Q: The target is methylated-DNA--[protein]-cysteine S-methyltransferase from Actinomycetes: MAQAIGADAERRGEHIYVAPARILAQTERELDEYFRGRRTDFEVPLDPDGTDFQLAVWDYLKTVPYGYTVTYGEISRMVGPGAPAQAVGQAVGHNKIAIIIPCHRVLGAGGKLTGYAGGLDRKRWLLDREEPKDIRSGRLF

The starting design is a 63-residue minibinder: MTEEEKLELFEALFKYYSKDDLAVFIAEDIFNVAVTVVKFSKKEEKELMKEFEEFYKKKKEEQ

Predicted starting complex, target first:
């Protein structure tokens, strides 16, 4: 098997460059682990493009733990004074990396699923998978 | 993105894309990570998707 070409510490411009092959291999591994029930958090480094507001929202989303949810209003209060929940919703909807940046963990008031870039069926799938088993299926331990 | 890296991406996508909708969802996240990390333009992203579609068809015919 060929070694990952981008494993060296080579720097390119203002960002620490990590070769795409290495990140892609990590992405596949972490997603596989997640869906097999062996991973709850993602470590793959991402550098998405976005407005400062979008980046703040996505950075906050990455802190929402597996099995937990937040509301658009809670994100609004945490990422920027005066930002309406609707603006947060638009930023959440612009997230392209829908599993790894966990926008499925964001709910509307009263626990409504409201929207999801990948569709509500996929959002429900992810939420069902992440729901603490001791609540749904009895004792998890 | 090198041709070797592109082939690795396509093999990863193929592993998931040929299955059910959940697997397609996984493949979409893998694809979008590639687009994000490499910083593809929208035109480059479309070209990459077309290349994958051709890879997919060729690989399916070999299976």
């Amino acid at each position: 098997m060929a070694q990952a070409i981008g494993a060296d510490a080579e720097r390119r411009g203002e960002h620490i460059y990590v070769a795409p092959a290495r990140i892609l291999a990590q992405t596949e591994r972490e997603l596989d682990e997640y869906f097999r029930g062996r991973r709850t958090d993602f470590e793959v480094p991402l550098d998405p493009d976005g407005t400062d507001f979008q980046l703040a929202v996505w950075d906050y989303l990455k802190t929402v733990p597996y099995g937990y949810t937040v509301t658009y209003g809670e994100i609004s209060r945490m990422v920027g004074p005066g930002a309406p929940a609707q603006a947060v919703g638009q930023a959440v909807g612009h997230n392209k990396i829908a599993i790894i940046i966990p926008c499925h963990r964001v709910l509307g008031a009263g626990g409504k699923l409201t929207g999801y870039a990948g569709g509500l069926d996929r959002k429900r799938w992810l939420l069902d998978r992440e729901e603490p088993k001791d609540i749904r299926s009895g004792r998890l331990f | 993105m090198t041709e070797e890296e592109k082939l690795e991406l396509f093999e990863a996508l193929f592993k998931y894309y040929s299955k059910d909708d959940l697997a397609v969802f996984i493949a979409e996240d893998i694809f979008n990570v590639a687009v994000t990390v490499v910083k593809f333009s929208k035109k480059e992203e479309k070209e990459l998707m077309k290349e994958f579609e051709e890879f997919y068809k060729k690989k399916k015919e070999e299976q």

How does it sit on the target?

A: Binder helix 2 supplies most of the interface. Its Phe25, Ile26, Val33 and Val37 lie along a largely hydrophobic surface, and its Asp29 hydrogen-bonds to the target backbone from Ala98 to Ile100. Helix 1 rests against target Pro20, Ala21, Leu24 and Glu28. Salt bridges reach target Glu28, Asp47, Asp49, Lys96 and Arg122. All structures and outcomes here are computed predictions, unconfirmed by experiment.

Q: Is mutating binder lysine 39 to arginine expected to enhance or reduce affinity?

A: It is expected to do neither, so the starting design remains the current lead. In a binder loop, Lys39 forms salt bridges with target Asp47 and Asp49 and hydrogen-bonds to the Asp47 backbone. Arginine keeps the Asp47 interactions and adds packing there but gives up Asp49, apparently an even trade.

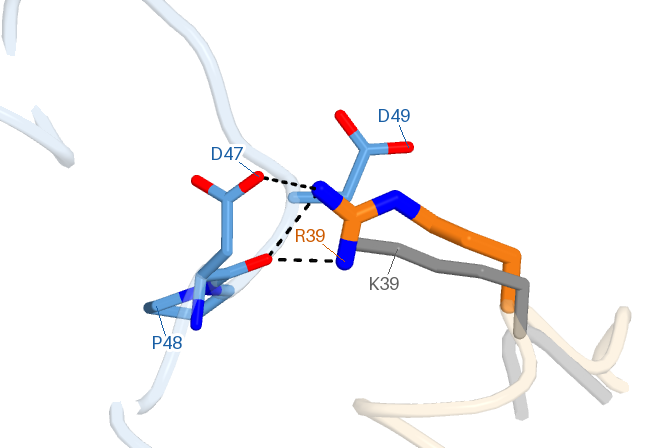
Lysine 39 to arginine, with the old side chain gray, the new one orange, and target Asp47, Pro48 and Asp49 blue. Only one of the repeated predictions is pictured each time, with dashes for its possible hydrogen bonds; only those that persist from model to model count as bonds in the text.

Q: Does alanine 34 to valine raise, lower or preserve binding?

A: It raises predicted binding, and Val34 is carried forward. This helix 2 position touches target Leu24 before and after, and the larger, branched valine probably fills the space beside the leucine better. Elsewhere, binder Met1 gains contact with target Pro20, while binder Glu5 loses target Ala21.

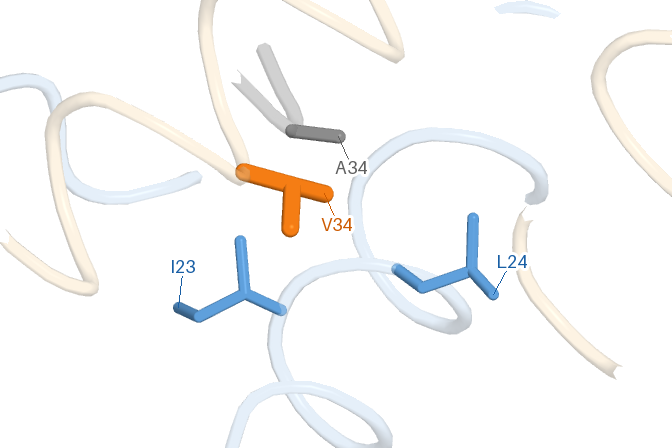
Alanine 34 to valine beside target Ile23 and Leu24.

Q: With glutamate 5 to leucine, leucine 22 to methionine and lysine 42 to arginine, is binding tightened or loosened?

A: Tightened, by the look of the prediction, and all three join the current lead. In helix 1, Leu5 covers target Pro20 and Ala21, where glutamate reaches only the proline. Met22 keeps the contact with target Trp125, and Arg42 still puts a positive charge near target Lys96. Target Pro20 also exchanges binder Met1 for Val37. Leucine plausibly suits that nonpolar patch, but no single mutation can take the credit.

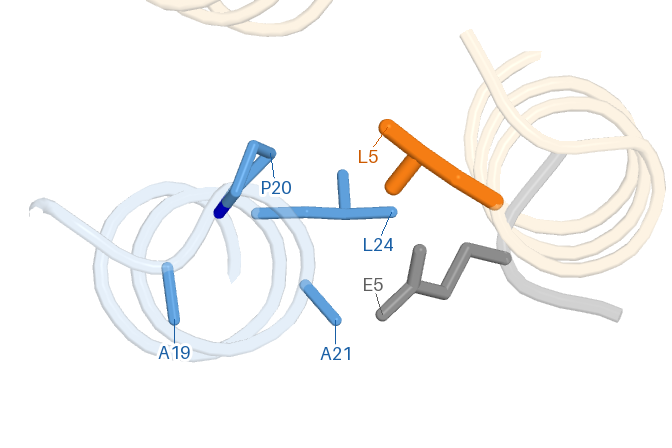
Glutamate 5 to leucine near target Pro20, Ala21 and Leu24.

Q: Should phenylalanine 10 to lysine be adopted or avoided?

A: Avoided, as predicted binding drops. Neither residue at this helix 1 position steadily touches the target, though binder Val37 loses target Pro20. The contacts explain little here; phenylalanine may help hold the binder's own helices together.

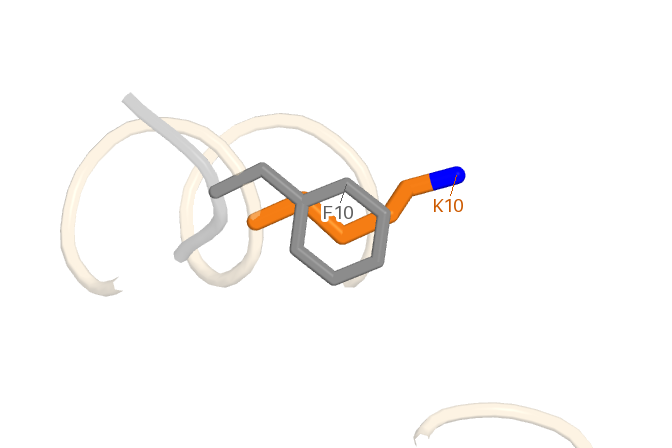
Phenylalanine 10 to lysine, with no target residue near enough to draw.

Q: Are leucine 9 to glutamate, lysine 15 to glutamine and valine 24 to alanine together expected to enhance or reduce affinity?

A: They are expected to reduce it greatly, and are discarded. In the current lead, Leu9 rests on target Leu24, Lys15 pairs with target Glu28, and Val24 grazes target Arg122. The variant cannot be placed reliably, so its contacts are unknown. Putting a charge against a leucine and removing a salt bridge could both contribute.

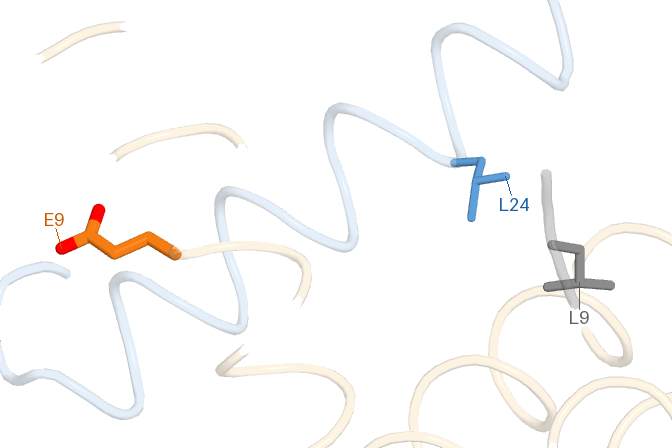
Leucine 9 to glutamate by target Leu24, with the variant overlaid on the earlier design's pose.

Q: Does alanine 12 to valine raise, lower or preserve binding?

A: It raises it in the model, and Val12 enters the current lead. From helix 1, alanine only brushes target Leu24 and Glu28, whereas valine packs against both. With no other contact changing, the added methyl groups seem to close a small gap.

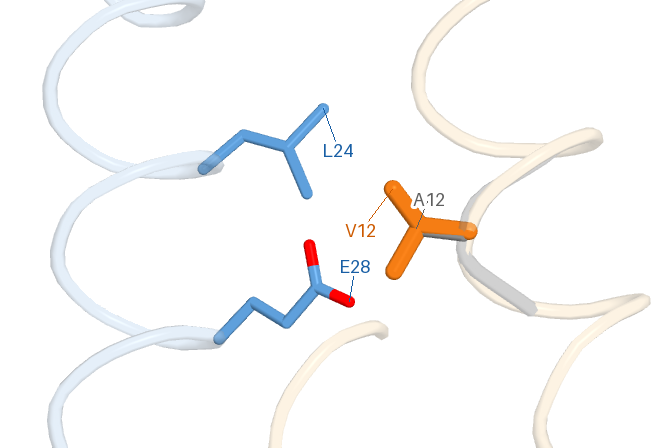
Alanine 12 to valine beside target Leu24 and Glu28.

Q: With leucine 9 to tyrosine, valine 37 to arginine and lysine 39 to phenylalanine, is binding tightened or loosened?

A: Greatly loosened, the prediction suggests, so the current lead stands. Tyr9 still meets target Leu24. Arg37 keeps target Ile23 and trades Pro20 for Pro45 and Leu46. Phe39 has no steady partner, forfeiting the lysine's bonds to target Asp47 and Asp49. That loss is a plausible cause, though this trial cannot separate the mutations.

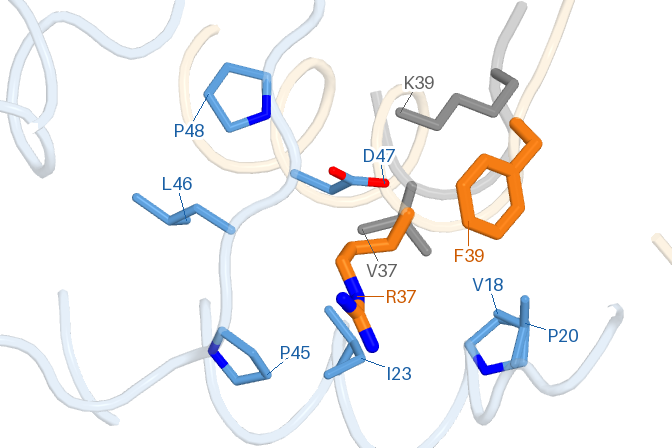
Valine 37 to arginine and lysine 39 to phenylalanine near target Pro20, Ile23, Pro45, Leu46 and Asp47.

Q: Is valine 33 to histidine one to keep or to avoid?

A: One to avoid, since predicted binding falls sharply. Val33, on helix 2, nestles among target Thr27, Leu46 and Ile97. No trustworthy pose emerges with histidine, whose larger, polar ring probably fits poorly in this mostly hydrophobic pocket.

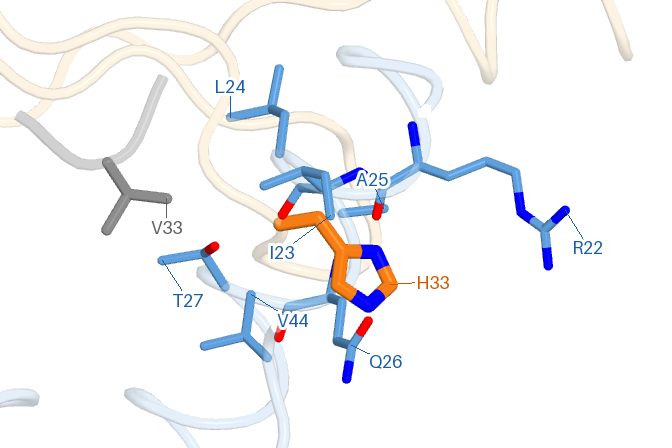
Valine 33 to histidine near target Ile23, Thr27 and Val44, overlaid on the earlier design's pose.

Q: What effect on affinity is expected from glutamate 8 to serine, glutamate 28 to aspartate and isoleucine 30 to aspartate?

A: A large reduction is expected, and none is kept. In the current lead, Glu8 skims target Ala21 and Leu24, binder Glu28 pairs with target Arg122, and Ile30 lies against the target's Glu28 and Leu31. The variant's placement is uncertain. Asp30 would replace hydrophobic packing with a negative charge beside a glutamate, and the shorter Asp28 might miss the arginine, but both explanations are inferences.

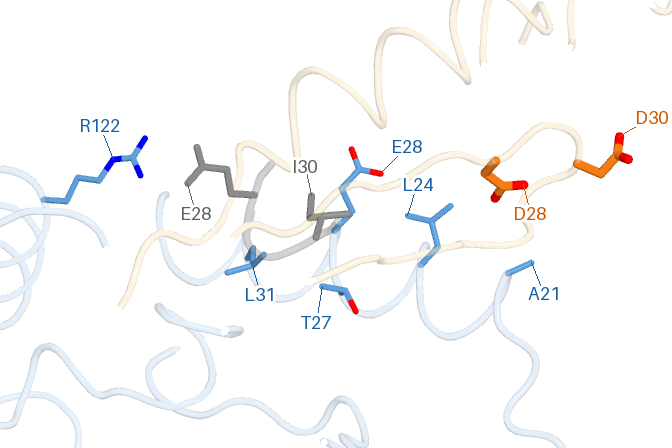
Isoleucine 30 to aspartate and glutamate 28 to aspartate, overlaid on the earlier design's pose, with target Glu28, Leu31 and Arg122.

Q: Do glutamate 8 to serine, aspartate 21 to proline and valine 33 to leucine raise, lower or preserve binding?

A: They lower predicted binding substantially, leaving the current lead unchanged. Position 8 stays marginal. Pro21 loses the salt bridge to target Arg122 and may disturb helix 2. Leu33 adds target Ile23 and Val44 to the valine's partners, while binder Phe25 leaves target Ala98 and Tyr116 and gains Trp125. Extra contacts need not mean a better fit, although the blame cannot be assigned.

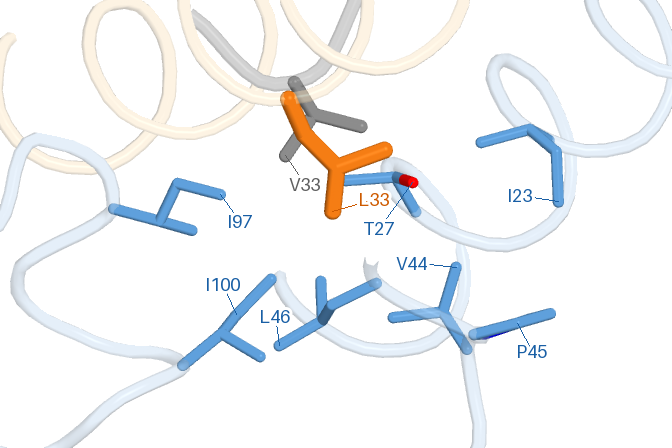
Valine 33 to leucine among target Ile23, Thr27, Val44, Leu46 and Ile97.

Q: With tyrosine 16 to threonine, is binding tightened or loosened?

A: Loosened, as modelled, so tyrosine stays. From helix 1, Tyr16 packs against target Glu28 and hydrogen-bonds to it. Threonine makes no lasting contact, probably because it is too short. The salt bridges from binder Asp21 and Glu28 to target Arg122 also disappear.

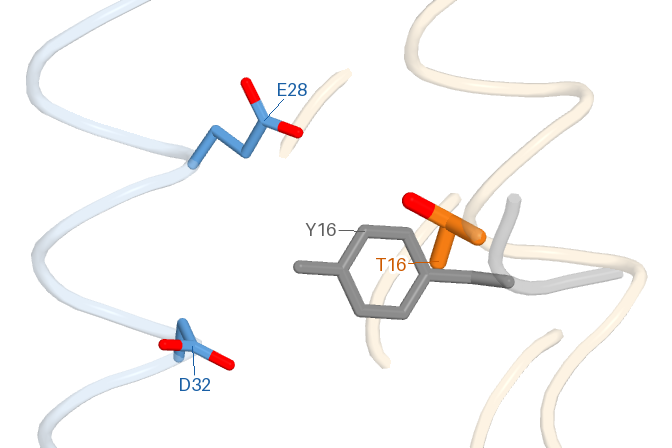
Tyrosine 16 to threonine near target Glu28 and Asp32.

Q: Should isoleucine 26 to histidine be adopted or avoided?

A: Avoided, because computed binding drops. Ile26, on helix 2, sits against target Leu31 and Phe35, and histidine retains only Phe35. Binder Asp21 also loses target Arg122, and binder Phe25 loses target Ala98. A flat, polar ring seems a poor substitute on this hydrophobic patch.

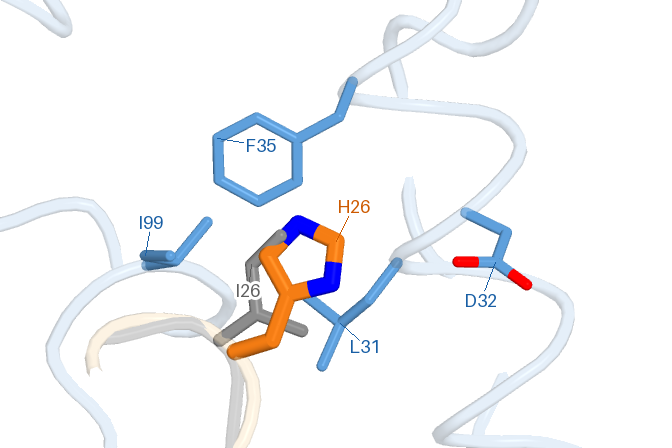
Isoleucine 26 to histidine by target Leu31, Asp32, Phe35 and Ile99.

Q: Is isoleucine 26 to threonine expected to enhance or reduce affinity?

A: It is expected to reduce it greatly, so Ile26 remains. Threonine keeps target Leu31 but loses Phe35. Binder Phe25 slips from target Ala98 and Tyr116, and binder Asp21 again loses its salt bridge. Taken with histidine, this suggests the position needs a nonpolar side chain spanning both Leu31 and Phe35.

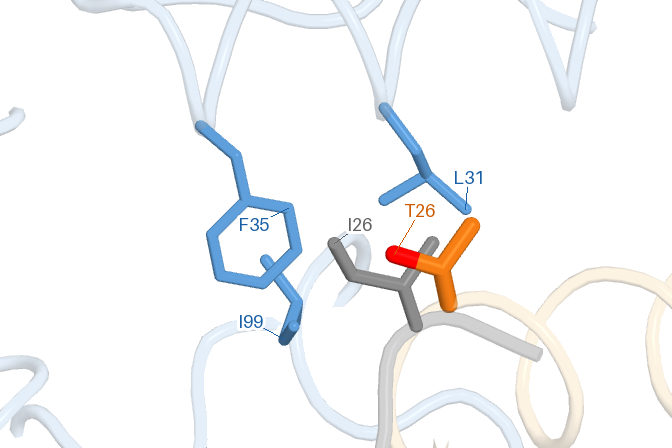
Isoleucine 26 to threonine by target Leu31, Phe35 and Ile99.

Q: Does valine 37 to asparagine raise, lower or preserve binding?

A: It preserves predicted binding, and the current lead keeps valine. Val37, late in helix 2, touches target Pro20 and Ile23. Asparagine holds Ile23 and hydrogen-bonds to the backbone of target Pro45, which may compensate for losing Pro20.

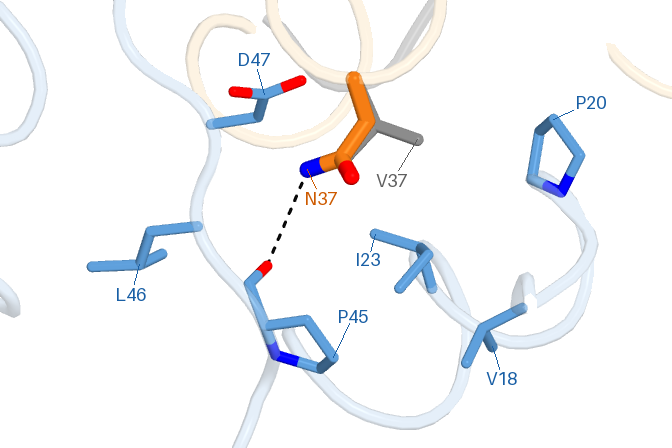
Valine 37 to asparagine near target Pro20, Ile23 and Pro45.

Q: With threonine 36 to glycine, is binding tightened or loosened?

A: Seemingly neither, according to the prediction, and glycine is not adopted. Thr36, on helix 2, leans on target Pro48, while glycine just grazes Asp47. Binder Phe25 exchanges target Ala98 and Ile99 for Trp125, and binder Asp21 loses its salt bridge. The contacts do not explain why this costs so little, and they caution against blaming that bridge alone in other trials.

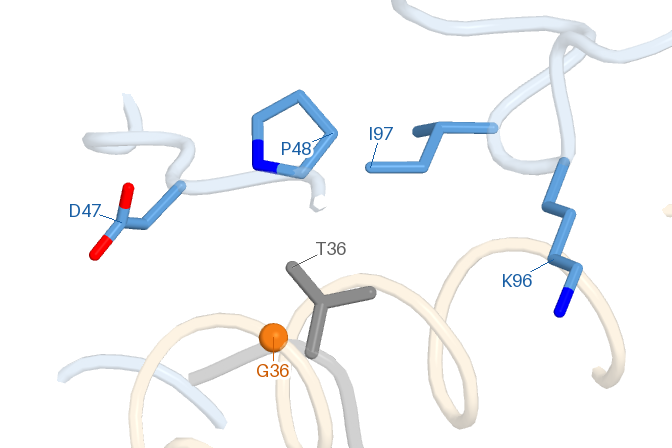
Threonine 36 to glycine near target Asp47, Pro48, Lys96 and Ile97.

Q: Should the combination of leucine 5 to valine, aspartate 21 to isoleucine and lysine 39 to glutamate be kept or avoided?

A: Avoided, as predicted binding drops steeply. Val5 retains target Pro20 and Ala21, but Ile21 cannot pair with target Arg122, and Glu39 puts a negative charge beside target Asp47, where lysine is attracted. Binder Phe25 and Val37 also lose some packing. The charge reversal is a likely contributor, though it is not tested alone.

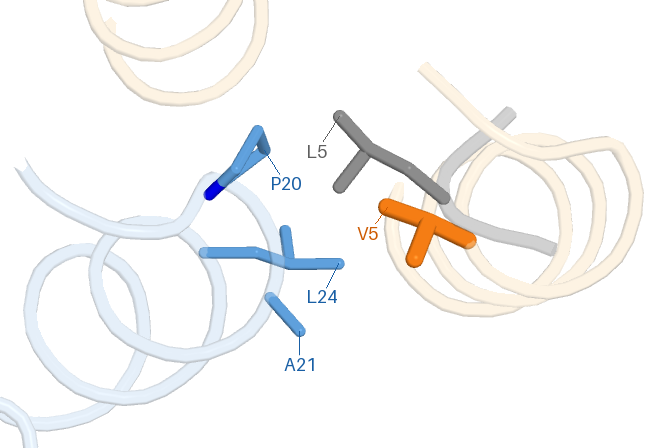
Leucine 5 to valine beside target Pro20, Ala21 and Leu24.

Q: Is tyrosine 16 to lysine expected to enhance or reduce affinity?

A: It is expected to do neither, so Tyr16 stays. Lysine gives up the tyrosine's contacts with target Glu28 but forms a salt bridge with target Asp32. Unlike threonine, it appears long enough to find a replacement partner on this acidic stretch.

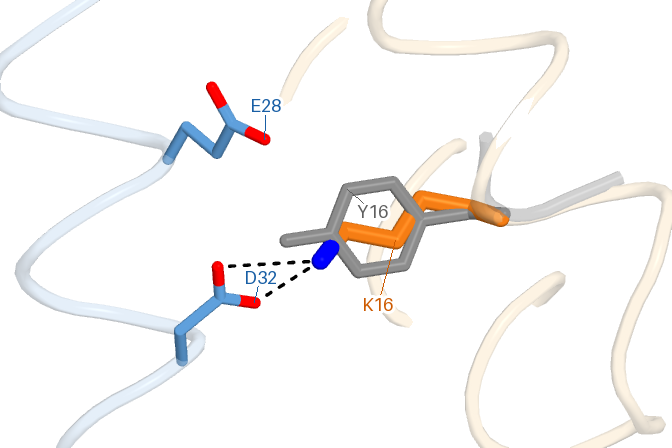
Tyrosine 16 to lysine near target Glu28 and Asp32.

Q: Do leucine 9 to isoleucine, tyrosine 16 to glutamine and valine 24 to methionine raise, lower or preserve binding?

A: They lower modelled binding by a wide margin and are dropped. Ile9 and Gln16 only brush target Leu24 and Glu28, respectively, where their predecessors pack. Met24 loses the valine's faint touch on target Arg122, and the salt bridges to that arginine vanish. Several losses may be adding up, with none isolated.

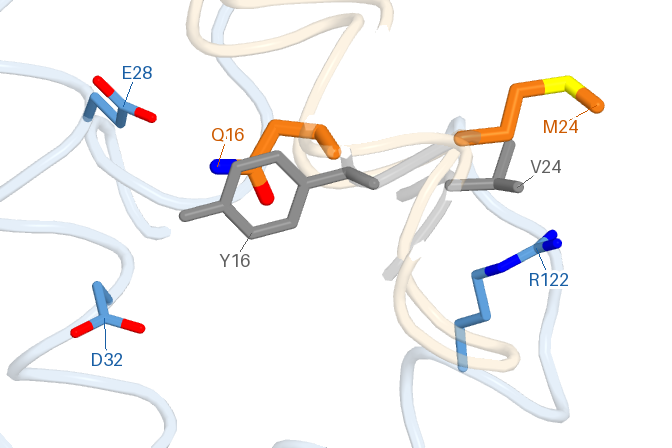
Tyrosine 16 to glutamine and valine 24 to methionine, with target Glu28, Asp32 and Arg122.

Q: With valine 12 to glutamate, isoleucine 30 to methionine and lysine 39 to alanine, is binding tightened or loosened?

A: Much loosened, in the prediction, so the current lead holds. The variant has no dependable pose, which makes any reason tentative. Glu12 would bring a negative charge to the valine's place against target Leu24 and Glu28, Met30 would reshape the packing on target Glu28 and Leu31, and Ala39 cannot form salt bridges with target Asp47 and Asp49.

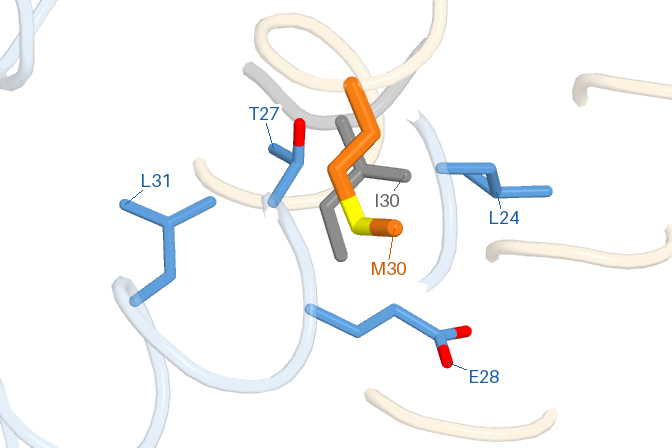
Isoleucine 30 to methionine near target Leu24, Thr27, Glu28 and Leu31.

Q: Which design comes out best overall?

A: The one combining glutamate 5 to leucine, alanine 12 to valine, leucine 22 to methionine, alanine 34 to valine and lysine 42 to arginine. It is predicted to bind far better than the start, with a confidently modelled interface.

Its sequence is: MTEELKLELFEVLFKYYSKDDMAVFIAEDIFNVVVTVVKFSRKEEKELMKEFEEFYKKKKEEQ

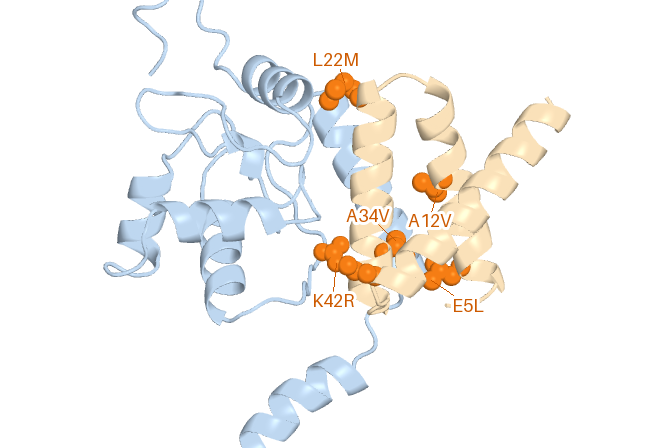
The final complex, with the target pale blue, the binder pale orange, and side chains that differ from the start as orange spheres.

Q: What does this target want from a binder?

A: The predictions favor closely fitted hydrophobic side chains along helix 2: Ile26 across target Leu31 and Phe35, and Val33 among target Thr27, Leu46 and Ile97. The clearest gains come from valine in place of alanine at binder positions 12 and 34, both against target Leu24. Binder Leu5 and Leu9 extend that nonpolar face, though neither is tested alone. Binder Phe25 and Asp29 engage the target loop around Ala98 and Ile99, but their importance is inferred only from contacts.

Around this core, the predictions favor a positive residue at binder position 39 near target Asp47, and tyrosine or lysine at 16 to reach target Glu28 or Asp32. The case for acidic residues at binder positions 21 and 28, facing target Arg122, is less certain. Binder positions 36 and 37 tolerate glycine and asparagine, respectively. The predictions argue against polar replacements at 26 and 33, threonine at 16, and lysine at 10, even though that position makes no steady target contact. From combined mutations only, they also suggest keeping negative charges away from binder positions 9, 12, 30 and 39.